# Nanobody design against an Actinomycetes cupin

The target was a Cupin 2 conserved barrel domain-containing protein from Actinomycetes.

Target sequence: MDKKSLTAAARQQLKLAASATSGRSSQTLYGGHTHSLRQTLIALTAGQSLAEHETHGEATLQVLTGTLILICGTNEWKGSPGDLLVIPSARHSVKAIDDAVFLLTVAK

Starting nanobody, numbered sequentially along the chain: EVQLVESGGGLVQPGRSLTLSCAASGFISSYDSVGWYRQAPGKQRELVAAIFRRYINYADSVKGRFTISRDNAKNSIYLQMNSLRPEDTALYYCAAQKVSETDNYWGQGTQVTVSS

All structures and binding effects described here were computed, not measured.

## The CDR2 patch and the CDR3 loop

The first design made the CDR2 swap F52L, and predicted binding moved neither up nor down from the starting nanobody, which remained the template. The binder's Phe52 had rested against target Ile69, Ile71, Lys95 and Ile97, whereas the smaller leucine reached only Ile97. Hydrogen bonds from binder Ser33 to target Lys95 and from binder Thr102 to the target's Ala51 backbone also disappeared. New packing may have compensated, as binder Arg53 settled against target Ile71 and Glu76, and binder Arg54 against Glu76.

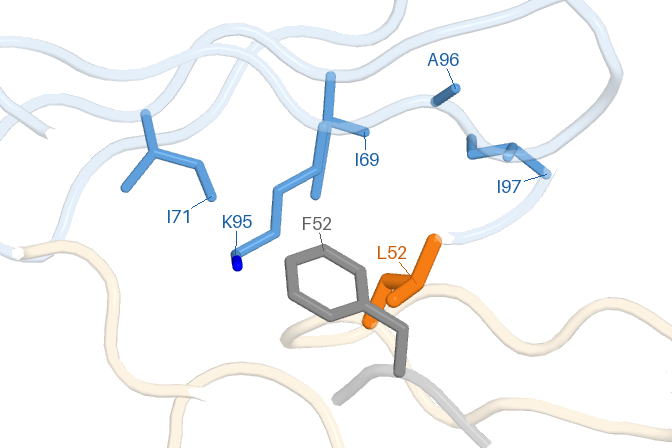
F52L beside target Ile69, Ile71, Lys95 and Ile97, with the old side chain gray, the new one orange and target residues blue. The close-ups each come from a single predicted structure, whose polar contacts are dashed; the description keeps to bonds found in a majority of the models.

Y55N/S100R/T102E seemed to diminish predicted affinity sharply. In the template, Tyr55 lay against target Ile69 and Glu76, Ser100 grazed target Ala51 and Glu52, and Thr102 hydrogen-bonded to the Ala51 backbone. The swaps removed an aromatic ring and added charges to CDR3, but the design had no reliable pose, and no single swap could be blamed.

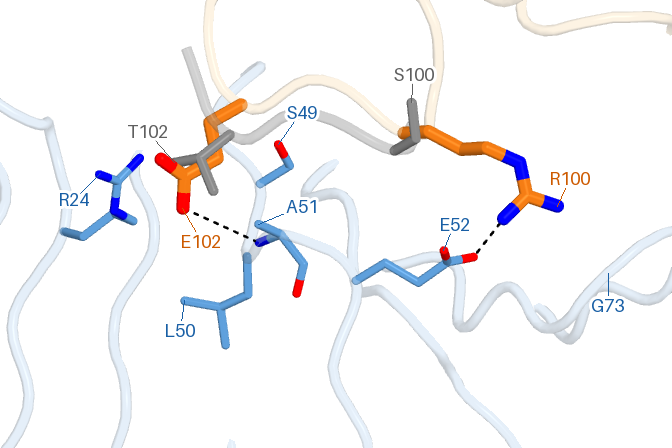
T102E and S100R near target Arg24, Ser49, Ala51 and Glu52.

The binder with R53W was a weaker predicted hit than the template. Its Arg53 had formed a salt bridge with target Glu76, which neutral tryptophan cannot do. Losing that charge pair was a plausible cause, although the new side chain could not be placed with confidence.

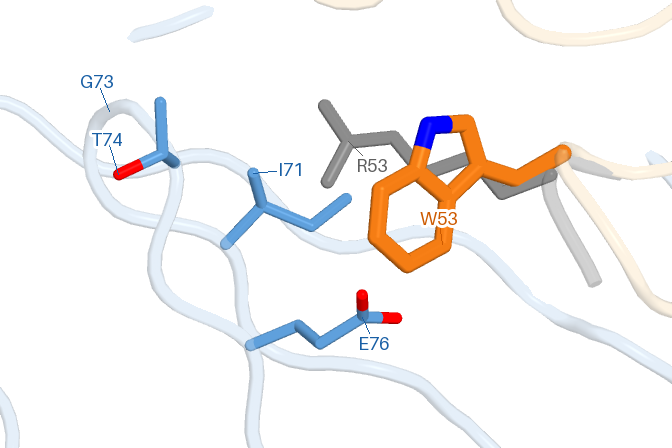
R53W laid onto the template's pose, near target Ile71, Gly73, Thr74 and Glu76.

For V99N, the computed binding call was about unchanged, and the template was kept. Like the valine before it, the binder's Asn99 leaned on target Ile71, and it added a backbone-to-backbone hydrogen bond with target Glu52. This CDR3 position apparently tolerated a polar side chain, though the extra bond brought no clear benefit.

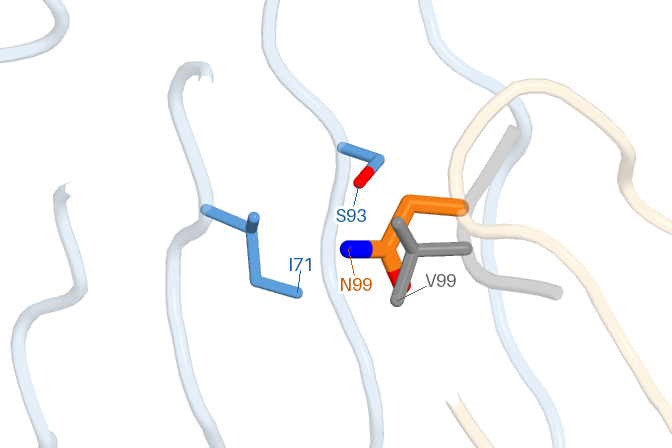
V99N beside target Ile71 and Ser93.

With Y55L/N57Y/E101L, modelled binding deteriorated greatly. The template's Tyr55 had covered target Ile69 and Glu76, its Asn57 had touched target Ile97 and bonded to that backbone, and its Glu101 had only brushed target Ser49 and Ala51. No dependable pose emerged. Another large loss involving Tyr55 suggested that its ring mattered, but the accompanying swaps left this unproven.

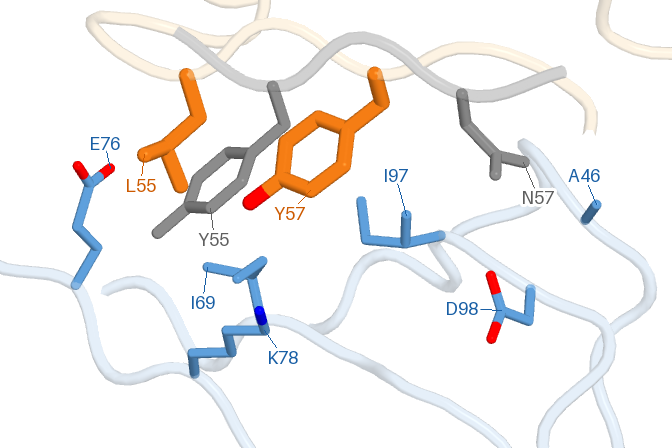
N57Y and Y55L near target Ile69, Glu76, Lys78 and Ile97.

Per the model, binding moved downward after R53V/Q97Y/S100R. The swaps replaced binder Arg53, the salt-bridge partner of target Glu76, and binder Gln97, which hydrogen-bonded to target Ser49 and Lys95. They also enlarged the binder's lightly engaged Ser100. Lost polar contacts could explain the decline, but the pose was too uncertain to tell.

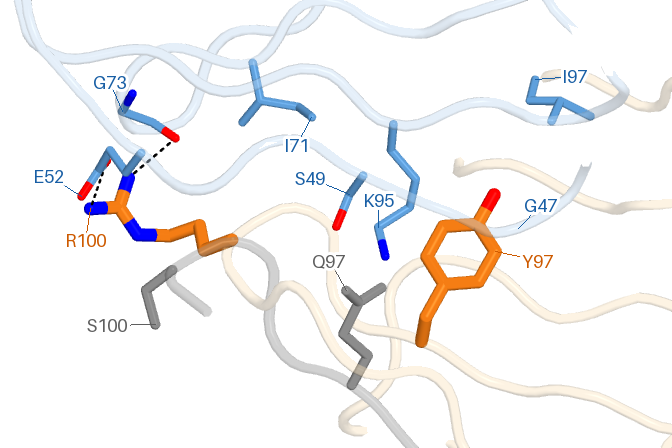
S100R and Q97Y near target Ser49, Glu52, Ile71 and Lys95.

F52L/V99N/T102S appeared to enhance predicted affinity, and this design became the template. Binder Leu52 again kept only target Ile97 from the phenylalanine's contacts. Binder Asn99 traded the valine's packing against target Ile71 for hydrogen bonds to target Glu52 and Ser93, along with the backbone pairing to Glu52. Binder Ser102 kept the threonine's bond to the target's Ala51 backbone and added one from its own backbone to target Arg24.

In CDR2, Arg53 gained packing against target Ile71 and Glu76, and Tyr55 against target Lys78. F52L and V99N had each been neutral alone, and T102S was never tried alone, so the gain could have come from the serine or from the combination.

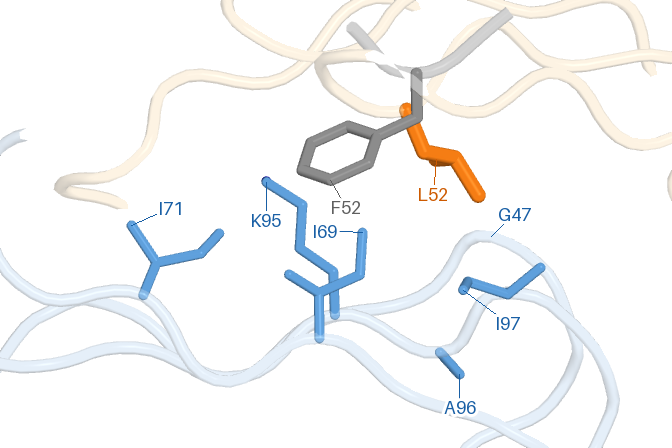
F52L within the triple swap, near target Ile69, Ile71, Lys95 and Ile97.

## Around target Lys95 and Glu76

The binder with the CDR1 swap S33Y was predicted to be a weaker hit than the new template. Its Ser33 had sat against target Lys95, while tyrosine lay against target Gly47. Binder Leu52 gained contact with target Ile69 and Lys95, and the binder's Lys98 backbone bonded to Lys95. However, binder Asn99 lost its bonds to target Glu52, and binder Ser102 its bond to target Ala51. The bulky ring may have shifted CDR3 out of position.

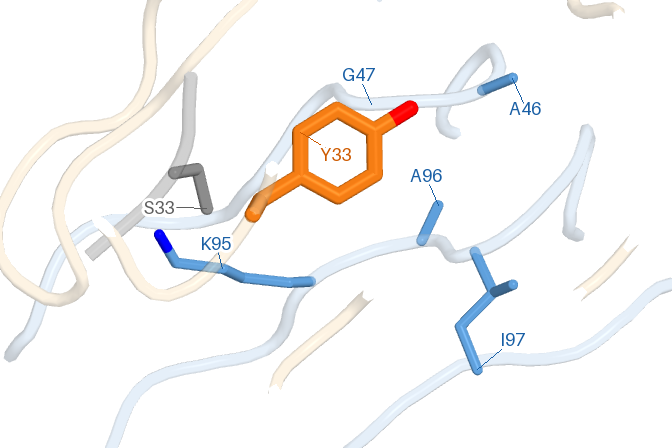
S33Y beside target Ala46, Gly47 and Lys95.

For R53S, the computed call was weakened binding. Binder Ser53 still hydrogen-bonded to target Glu76, but lacked the arginine's salt bridge and its packing against target Ile71 and Glu76. Binder Asn99 also lost hydrogen bonds to target Glu52 and Ser93. A short polar group seemed a poor substitute for arginine's reach and charge.

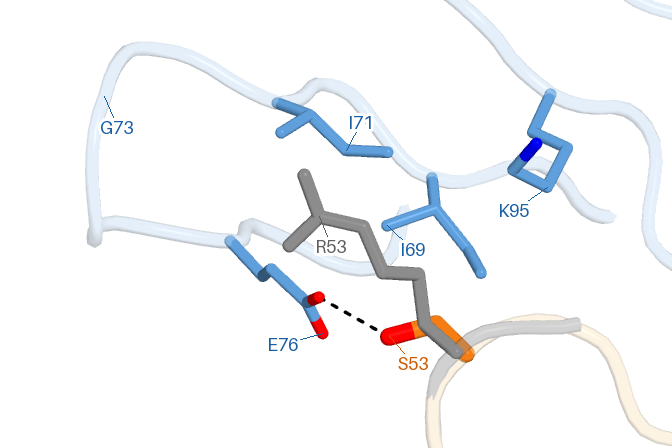
R53S beside target Ile71, Gly73 and Glu76.

With S33K, predicted binding deteriorated relative to the template. The binder's lysine exchanged the serine's contact with target Lys95 for packing and a backbone hydrogen bond at target Gly47. Binder Leu52 picked up target Lys95, while binder Ser102 touched target Ala51 but no longer bonded to it. Both larger residues at position 33 had thus cost the same CDR3 bond, suggesting that size was the problem.

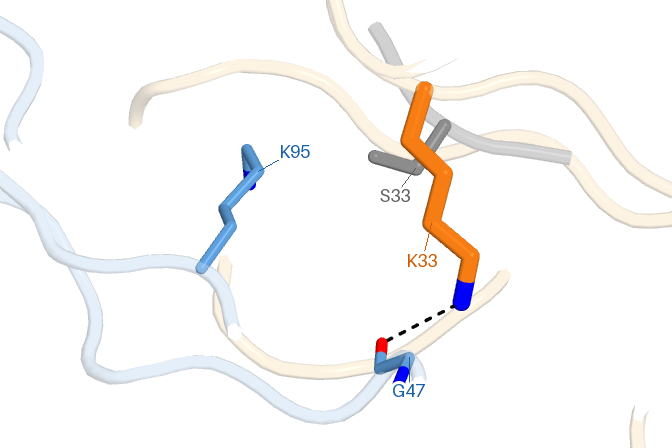
S33K beside target Gly47 and Lys95.

After Q97T, modelled binding moved neither up nor down, and the swap was not kept. The binder's Gln97 had hydrogen-bonded to target Ser49 and Lys95, which the shorter threonine scarcely reached. Either those bonds contributed little, or new packing between binder Asn99 and target Glu52 offset their loss.

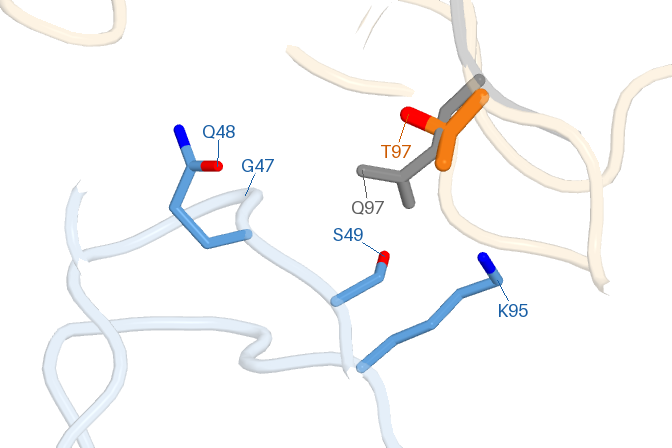
Q97T near target Gly47, Gln48, Ser49 and Lys95.

## The CDR3 edge at target Arg24

S102I seemed to diminish computed affinity severely. The binder's Ser102 had bonded to the target's Ala51 backbone and, through its own backbone, to target Arg24. With isoleucine, no trustworthy pose was found. Serine and threonine had both been accommodated here, so the site probably favored a small hydroxyl-bearing residue over a larger hydrophobic one.

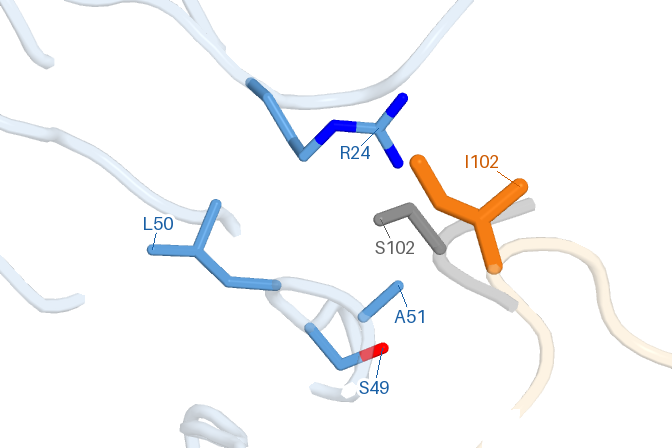
S102I near target Arg24, Ser49, Leu50 and Ala51.

The binder with R53K/D103N/N104D was a far weaker predicted hit. In the template, Arg53 lay along target Ile71 and Glu76 and paired with the latter's charge, Asp103 formed a salt bridge with target Arg24, and Asn104 skimmed target Gln48. Although the swaps looked conservative, they removed the guanidinium group at position 53 and moved a negative charge along CDR3. Without a reliable pose, their effects could not be separated.

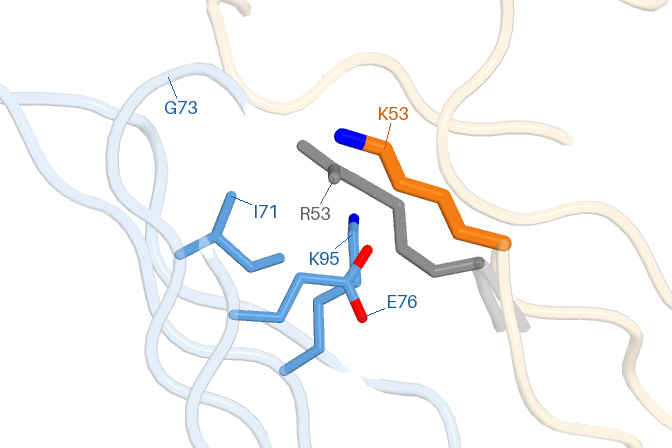
R53K laid onto the template's pose, near target Ile71, Gly73, Glu76 and Lys95.

## CDR1, CDR2 and the base of CDR3

For S33G, the computed binding call was improved, and the design became the template. Binder Gly33 made only glancing contact with target Lys95, where serine had packed. Binder Leu52 moved from target Ile97 to Lys95, and binder Gln97 exchanged its bond to target Ser49 for one to the target's Gly47 backbone. Removing the side chain may have let neighboring residues settle, consistent with the losses for tyrosine and lysine.

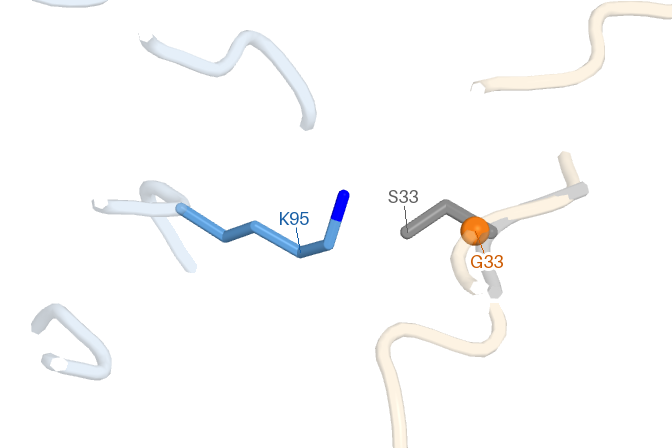
S33G beside target Lys95.

With R53L, predicted binding deteriorated steeply. The template's Arg53 had combined packing against target Ile71 and Glu76, a salt bridge to Glu76 and a hydrogen bond to the target's Gly73 backbone. The leucine design adopted a different pose, with its Leu53 against target Thr40. Hydrophobic bulk alone apparently could not hold CDR2 at the original site.

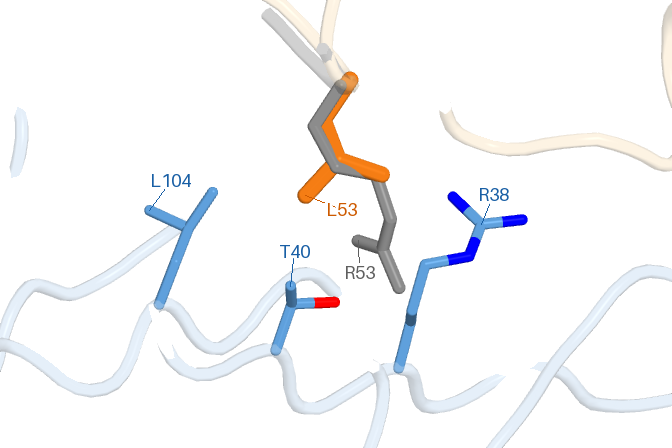
R53L with the old binder laid onto the new pose, near target Arg38, Thr40 and Leu104.

Per the model, binding moved upward after N57T, which was carried into the template. Like asparagine, the binder's Thr57 rested against target Ile97 and hydrogen-bonded to its backbone. Threonine's methyl group might suit that hydrophobic neighbor, but the unchanged contacts did not explain the gain.

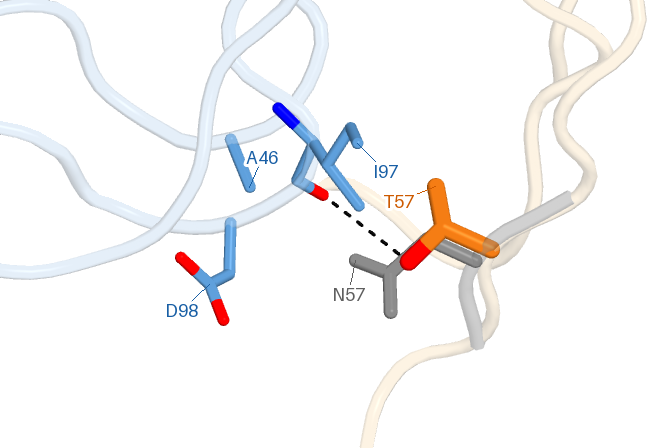
N57T near target Ala46, Ile97 and Asp98.

N104F appeared to diminish predicted affinity. The binder's phenylalanine pressed against target Gln48, which asparagine had hardly touched, and binder Leu52 gained contact with target Gly47. Binder Gln97 switched from the Gly47 backbone back to target Ser49, while binder Asp32 lost its packing and salt bridge with target Lys95. That lost charge pair may have outweighed the added packing.

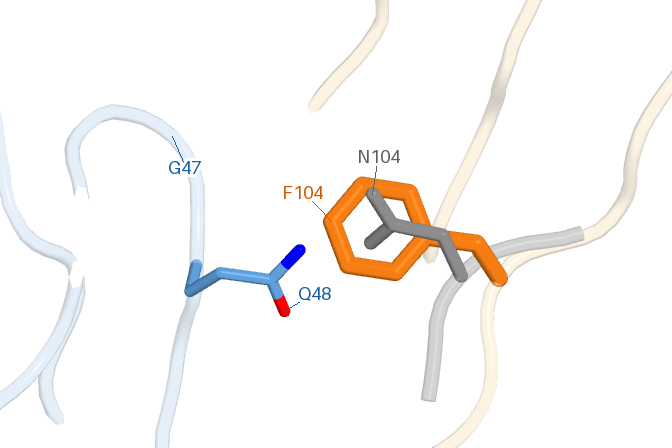
N104F beside target Gly47 and Gln48.

## The whole interface

The best design carried S33G/F52L/N57T/V99N/T102S. It was predicted to bind far better than the starting nanobody, with moderate confidence in its modelled interface.

Final sequence: EVQLVESGGGLVQPGRSLTLSCAASGFISSYDGVGWYRQAPGKQRELVAAILRRYITYADSVKGRFTISRDNAKNSIYLQMNSLRPEDTALYYCAAQKNSESDNYWGQGTQVTVSS

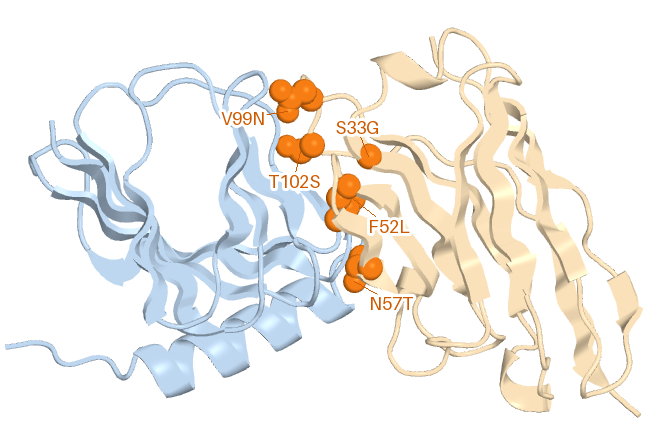
The final complex, with the target pale blue, the binder pale orange and side chains that differ from the start shown as orange spheres.

In CDR2, the predictions favored arginine at binder position 53, lying along target Ile71 and Glu76 and bonding to the target's Gly73 backbone. Every design that replaced it fared worse, although in the final complex the salt bridge to Glu76 came from binder Arg54. They also favored threonine at binder position 57, against target Ile97. Binder Tyr55, spread over target Ile69, Glu76, Lys78 and Ile97, looked worth keeping, though it was only changed alongside other residues. Binder position 52 accepted phenylalanine or leucine.

In CDR3, the predictions favored compact polar residues: Asn99 for target Glu52 and Ser93, Ser102 for target Ala51 and Arg24, and probably an acidic residue at 103 for Arg24. Binder position 97 tolerated glutamine or threonine. In CDR1, they favored glycine at 33, next to Asp32 and its salt bridge with target Lys95. The binder's framework contacts, Gln44 with target Ala18 and Leu47 with target Ala46 and Gly47, went untested.

The predictions argued against replacing binder Arg53, enlarging position 33, or placing a bulky hydrophobic residue at 102 or 104. Extra packing tended not to help when it displaced existing hydrogen bonds or salt bridges.